# Mutating a nanobody against an SGNH hydrolase-type esterase domain

An arginine projects from a helix near the C terminus of the target, the SGNH hydrolase-type esterase domain-containing protein from Neognathae, and meets two loops of the starting binder, a nanobody (VHH). All structures and effects on binding described here are computed by a prediction model, not measured in a laboratory.

Target: MRMEMKIDAVSCPELATHPHALGLPQQRKKRKVIVVGDSFLRGTEGPICRPDPSHREVSCLPGARIKDIQKNLPTLVRPSDYYPLLVFQVGGDEVATSSPRAMKRDFRALGRLVKGSGAQVVFSSIPPLAGIEEGINRKSQQINSWLRGWCNRQNFGFLDHGMIYRTPGLLATGGASLTQSGRRILGQELAGLIERALN

Starting nanobody: DVQLVESGGGLVQPGGSLRLSCAASGDVFSILSTGWYRQAPGKQRELVATIFSRGVTHYADSVKGRFTISRDNAKNTVYLQMNSLRPEDTAVYYCNAKAVDLNGPSEHYWGQGTLVTVSS

Predicted starting complex, target first:
């Protein structure tokens, strides 16, 4: 039975720009920031987008596989974007049902697409899942270990979340998403990463 | 690299207070977040509190209202004020810094730990 995937994309509110004709200094070009991923991104847009809502976007695609992110990426990254920063939080919704070999293959395909794009690219580690068999969390650890090495070889950034999501109360039961506290933590991690990248 | 040195551990009676310090040196501008973890004998290391580079804090439920994490940027030092200590707070406390690298893997740095014993 094929499950129909629901895709929710959340865009940051646009801020008014200053027209050049008013005699004000021309605004410096600002980098576009695109954070894209699966259900783990739900509710993270506030801390990510607030500092510059017209140039930051969070695309949350619940249930998306790595392949689905790749398919949607050309609609998210525009040729007019100035020196985009792409931050991926993908694989978490897929890990319970996909083999490590398939996921690595799909990460490589995504990497080939973005390496030629002119973007600065960062991948994030896959958080563990609550209330799930240990074998599935061992699979995510295996993929994260591979991601670390692969990102290094590709000159992509890799944000390793570390142990923080093993803390009780951050992962929702049923293994598919974060609690409100977990979403707050992920938002702060990604916001901080973005600020380091833009400085 | 980042180096972390913890201090402030010791023996205290239940209801007492201690303040832990984590002094960071080296590439401190790469630090995204600093946290305190603890590990009691025979147990897994668990988060106590974290402070992000933007100043937002998070606490484990077991320490909310009793512990406060703070940062002195001039000294590159993160503090954990521990009040109303209980015997179950007995553990080795570790400082952790998550440092970001935008062209390679992020790194986690750990101190060597400081022992806190809460005993009557």
């Amino acid at each position: 039975m094929r499950m129909e995937m629901k895709i929710d994309a959340v865009s940051c509110p646009e801020l008014a720009t200053h027209p050049h004709a008013l005699g004000l200094p021309q605004q410096r070009k600002k980098r576009k920031v695109i954070v894209v991923g699966d259900s783990f991104l739900r509710g993270t847009e506030g801390p990510i987008c607030r500092p510059d809502p017209s140039h930051r976007e969070v695309s949350c695609l619940p249930g998306a596989r790595i392949k689905d992110i790749q398919k949607n990426l050309p609609t998210l990254v525009r040729p007019s974007d100035y020196y985009p920063l792409l931050v991926f939080q993908v694989g978490g919704d897929e890990v319970a049902t996909s083999s490590p070999r398939a996921m690595k293959r799909d990460f490589r395909a995504l990497g080939r697409l973005v390496k030629g794009s002119g973007a600065q690219v960062v991948f994030s580690s896959i958080p563990p899942l609550a209330g799930i068999e240990e074998g599935i969390n061992r699979k995510s650890q295996q993929i994260n270990s591979w991601l670390r090495g692969w990102c290094n070889r590709q000159n992509f950034g890799f944000l390793d979340h570390g142990m923080i999501y093993r803390t009780p109360g951050l992962l929702a039961t049923g293994g598919a998403s974060l609690t409100q506290s977990g979403r707050r933590i992920l938002g702060q991690e990604l916001a901080g990463l973005i600020e380091r990248a833009l400085n | 690299d980042v180096q972390l040195v913890e201090s402030g551990g010791g023996l205290v009676q239940p209801g007492g207070s201690l303040r832990l310090s984590c002094a960071a040196s080296g590439d401190v501008f790469s630090i995204l977040s600093t946290g305190w973890y603890r590990q009691a004998p025979g147990k897994q290391r668990e988060l106590v509190a974290t402070i992000f580079s933007r100043g937002v804090t998070h606490y484990a439920d077991s320490v909310k209202g009793r512990f406060t994490i703070s940062r002195d940027n001039a000294k590159n030092t993160v503090y954990l004020q521990m009040n109303s200590l209980r015997p179950e707070d007995t553990a080795v406390y570790y400082c952790n810094a998550k440092a970001v690298d935008l062209n390679g893997p992020s790194e986690h740095y750990w101190g060597q730990g400081t022992l806190v014993t809460v005993s009557s």

Residues are numbered sequentially along each chain, without an antibody numbering scheme. The arginine, target R196, forms hydrogen bonds with the backbone of binder CDR1 and lies against CDR3. CDR2 rests on target I185, Q188 and E189, CDR3 follows the target strand containing F158, and framework residues cover target M163. Each design mutates the incumbent, the best binder so far, and is compared with it.

## S53Q, V100E and P105V

With S53Q, V100E and P105V together, predicted binding is sharply reduced. In the incumbent, binder S53 grazes target G192 and R196, V100 lies against target L193 and R196, and P105 sits against target R148, N152 and F158. The mutant cannot be placed reliably. Charge beside a leucine or loss of proline's rigidity could be costly, but the mutations cannot be separated.

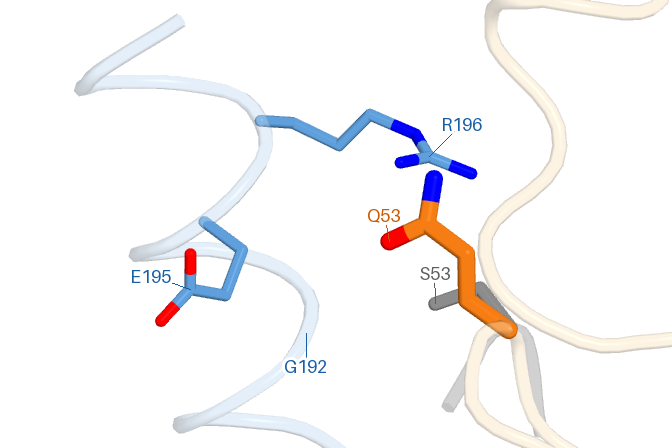
S53Q near target G192, E195 and R196, overlaid on the earlier pose, with the old side chain gray, the new one orange and target residues blue. Here and below, any dashes link polar atoms that lie close in one sampled model; the text follows the consensus of the predictions, so the two can differ.

## I31T

I31T in CDR1 greatly reduces predicted binding. Binder I31 hydrogen-bonds to target R196 through its backbone, whereas the threonine design has no dependable placement. Threonine has the same backbone, so this contact does not explain the loss; the larger hydrophobic side chain may support the loop's shape.

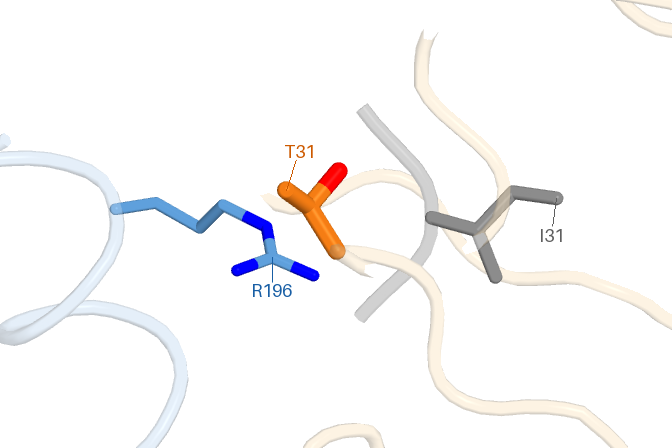
I31T beside target R196, overlaid on the earlier pose.

## S53K

Predicted binding is strongly reduced by S53K in CDR2. The serine only brushes target G192 and R196, and with lysine the model finds no convincing arrangement. A long, positive side chain may be crowded here and repelled by R196. Both designs that lengthen residue 53 are consistent with limited room.

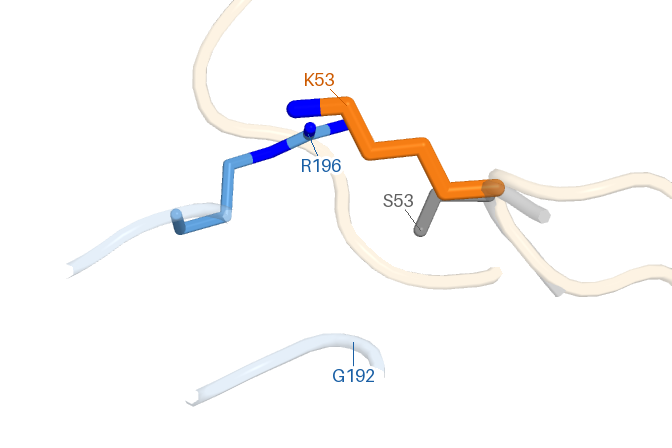
S53K near target G192 and R196, overlaid on the earlier pose.

## I31D, T50V and H108L

Combining I31D, T50V and H108L leaves predicted binding much reduced. Beforehand, binder I31 makes its backbone bond to target R196, T50 skims target I164, and H108 lies against target D160 and G162, hydrogen-bonding to the D160 backbone. The new complex is too uncertain to assign contacts. Leucine cannot make a side-chain hydrogen bond, and aspartate again makes position 31 polar, but no mutation can be singled out.

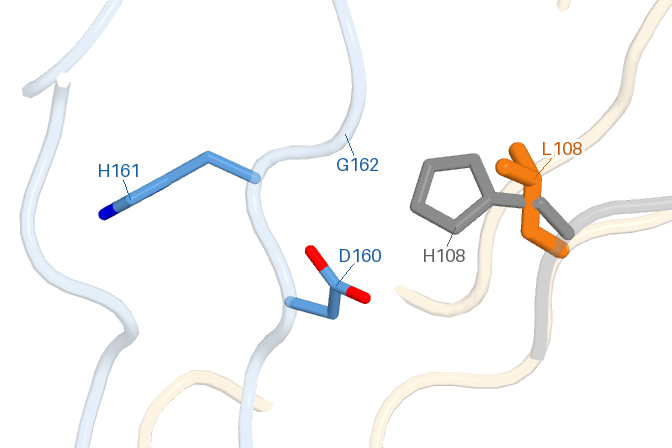
H108L near target D160, H161 and G162, overlaid on the earlier pose.

## R54G

R54G in CDR2 improves predicted binding and is carried forward. Binder R54 hydrogen-bonds to the backbone of target P47 and touches target A191, but it also sits near the like charge of target R50. Glycine makes no lasting contact, while binder L32 gains one with target L193. Relief of charge repulsion plausibly outweighs the lost interactions, and glycine's flexibility may also help.

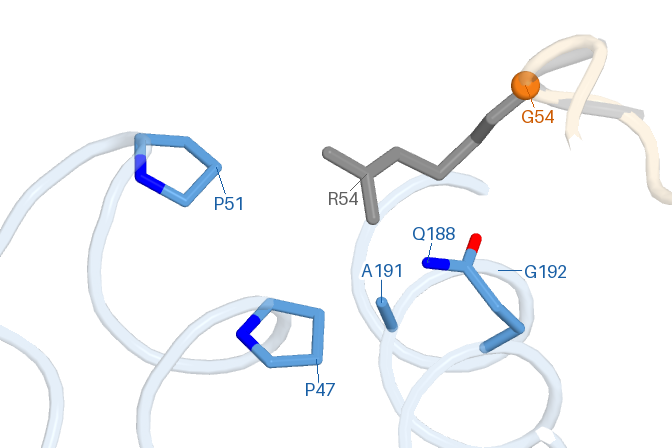
R54G with target P47, P51, Q188, A191 and G192.

## F29W

With F29W in CDR1, predicted binding is heavily reduced. Binder F29 engages target R196 through a backbone hydrogen bond, and the tryptophan design has no trustworthy binding geometry. The bulkier ring may distort the loop, although the contacts do not establish this.

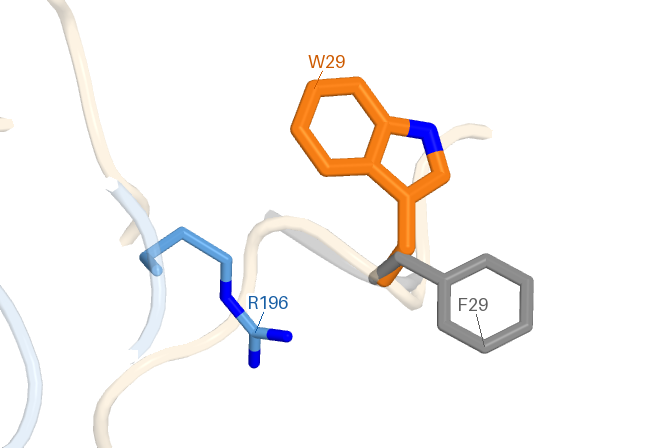
F29W beside target R196, overlaid on the earlier pose.

## T50W

The CDR2 mutation T50W also reduces predicted binding by a wide margin. Binder T50 makes marginal contact with target I164, and after the mutation the nanobody's position is uncertain. The space that accommodates threonine is probably too small for tryptophan.

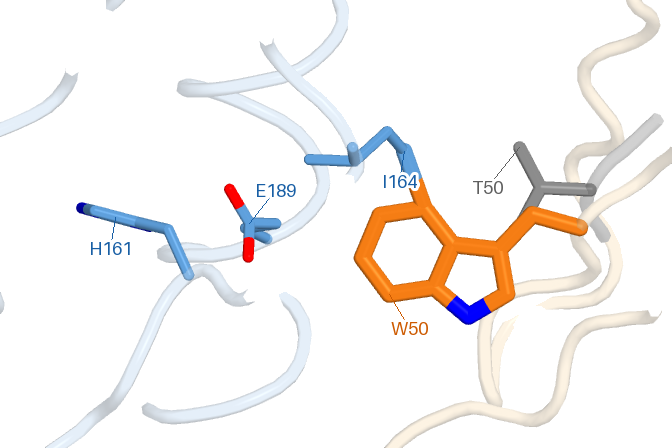
T50W with target H161, I164 and E189.

## K98N

Predicted binding is improved by K98N in CDR3, and this design becomes the incumbent. Binder K98 forms a salt bridge with target E189, lies against target H161 and hydrogen-bonds to its backbone. Asparagine instead bonds to the backbone of target D160, and binder F52 gains contact with E189. A short, neutral side chain may be easier to bury here than lysine, whose salt bridge must repay the cost of shedding water.

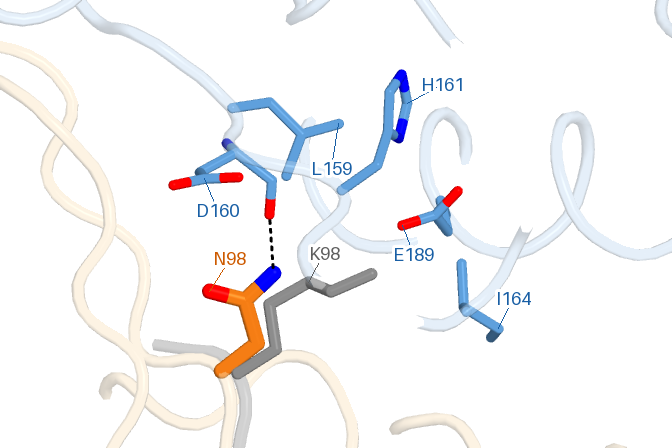
K98N with target L159, D160, H161, I164 and E189.

## F29S

F29S leaves predicted binding essentially unchanged, and the incumbent stays. Serine keeps the backbone hydrogen bond that phenylalanine makes with target R196. The aromatic ring therefore seems dispensable, although the F29W result suggests an upper limit on size.

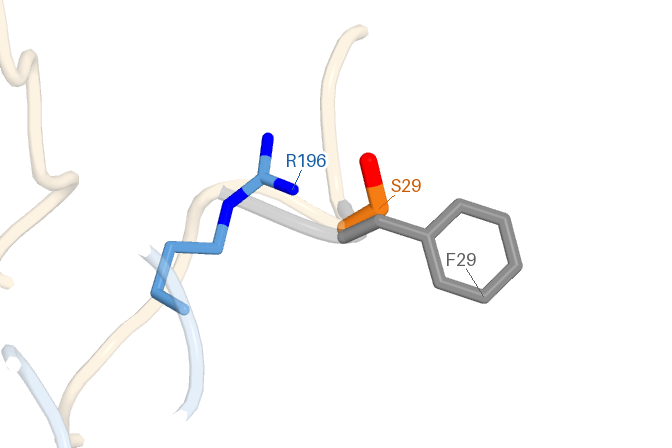
F29S beside target R196.

## G104R

For G104R in CDR3, predicted binding is about the same, and the mutation is not kept. Binder G104 forms backbone-to-backbone hydrogen bonds with target F156 and F158. Arginine loses them and only grazes target N152, F156, G157 and F158. The rest of the loop may hold well enough to absorb the loss.

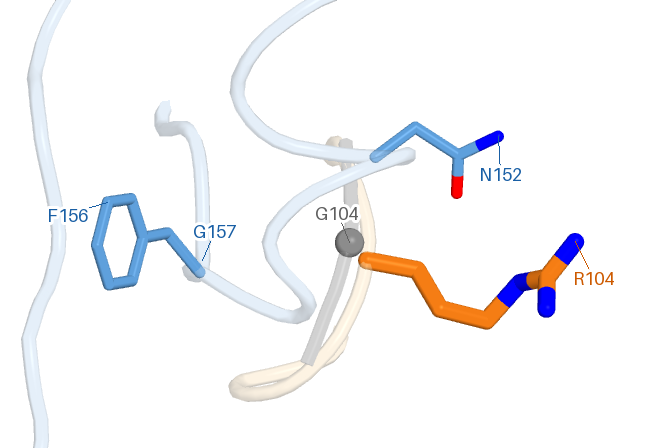
G104R with target N152, F156 and G157.

## H58L

H58L in CDR2 has no clear effect on predicted binding and is not adopted. Histidine contacts target I185, while leucine reaches both I185 and L170, a suitably hydrophobic pair. However, binder T57 loses its backbone hydrogen bond to target R184, and binder L102 loses contact with target L193. These changes may cancel.

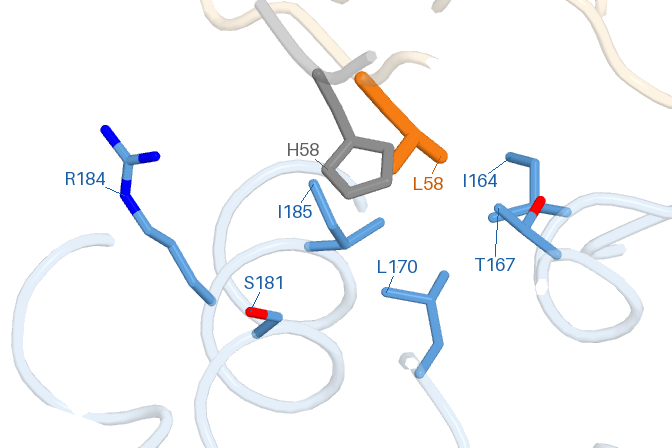
H58L with target I164, T167, L170, S181, R184 and I185.

## V56L

Predicted binding is effectively unchanged by V56L in CDR2, so the incumbent stands. Valine rests against target Q188, and the longer leucine also reaches target R184 and I185. Binder T57 again loses its bond to R184, which may offset the wider contact.

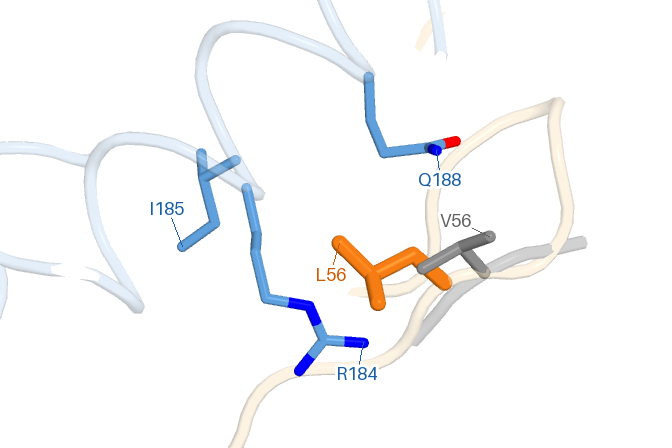
V56L with target R184, I185 and Q188.

## F29S, S33T and H58L

Together, F29S, S33T and H58L improve predicted binding, and all three enter the incumbent. Binder S29 preserves the backbone bond to target R196, L58 adds target L170 to its contact with I185, and position 33 in CDR1 has no persistent target contact before or after. Binder L47 loses contact with target T167, F52 with Q188, and T57 its bond to R184.

The contacts do not explain the gain. F29S and H58L are each neutral alone, which suggests an indirect effect of S33T or of the combination, but S33T is not tested separately.

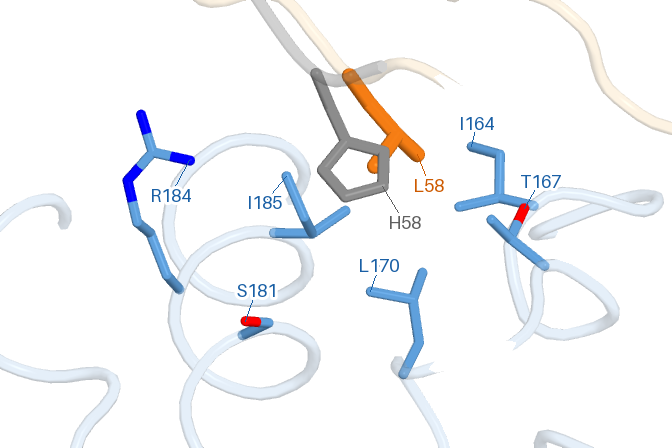
H58L in the combined design, with target I164, T167, L170, S181, R184 and I185.

## G104M

G104M yields no appreciable change in predicted binding and is not retained. Like arginine, methionine gives up glycine's backbone bonds to target F156 and F158 and only brushes N152, F156, G157 and F158. The position appears to tolerate long side chains, charged or hydrophobic, without benefiting.

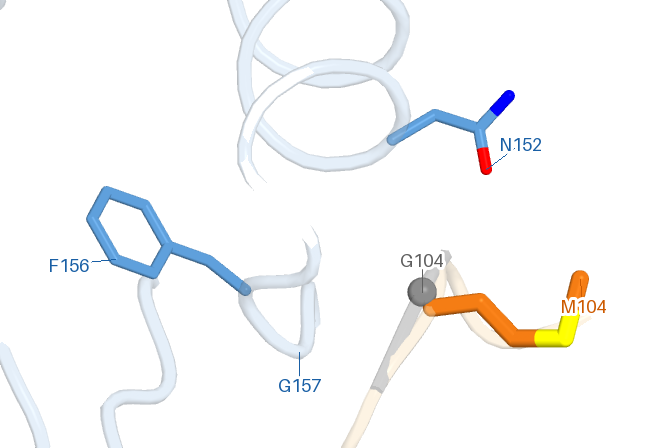
G104M with target N152, F156 and G157.

## T57D

With T57D in CDR2, predicted binding is practically unchanged, and the incumbent remains. Binder T57 now only skims target R184, and aspartate makes no stable contact. No salt bridge appears, presumably because the carboxylate is not positioned to reach the arginine.

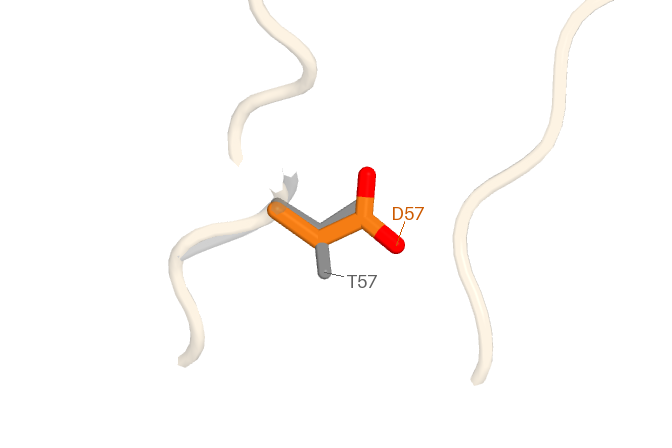
T57D, with no target residue close enough to be drawn.

## The best design

The best design carries F29S, S33T, R54G, H58L and K98N. Its predicted binding is greatly improved over the start, and its interface is modelled with confidence.

Final nanobody: DVQLVESGGGLVQPGGSLRLSCAASGDVSSILTTGWYRQAPGKQRELVATIFSGGVTLYADSVKGRFTISRDNAKNTVYLQMNSLRPEDTAVYYCNANAVDLNGPSEHYWGQGTLVTVSS

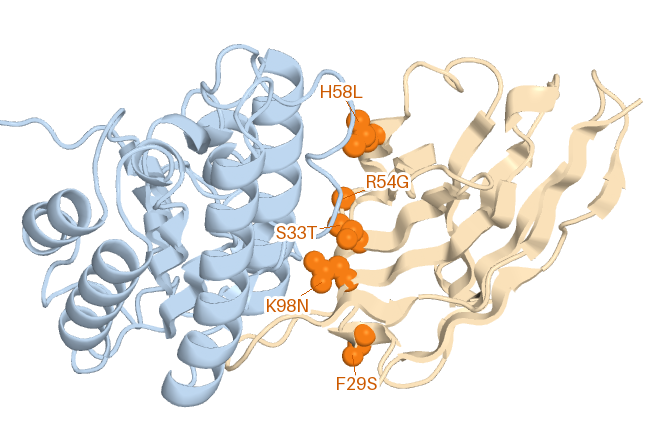
The final complex, with the target pale blue, the binder pale orange and side chains that differ from the start as orange spheres.

## What this target wants from a binder

The predictions favor a CDR3 that follows the target's strand. Binder L102 and S106 pair with the backbone of target G157 and F158, P105 lies against F158, E107 forms a salt bridge with target R148, and polar N98 and H108 bond to the D160 backbone. Hydrophobic side chains cover the rest: binder L32 and V100 at target L193, F52 and L58 at I185, and Y37 and W110 at M163. Target R196 bonds to the backbone at binder position 29, where serine suffices. Many of these contacts persist throughout without being tested individually.

The predictions also favor glycine over arginine at binder position 54, near target R50, and asparagine over lysine at 98, despite the lost salt bridge. They argue for keeping isoleucine at 31 and a small residue at 53, and against tryptophan at 29 or 50. Positions 56, 57 and 104 accept the substitutions tried, with no predicted gain.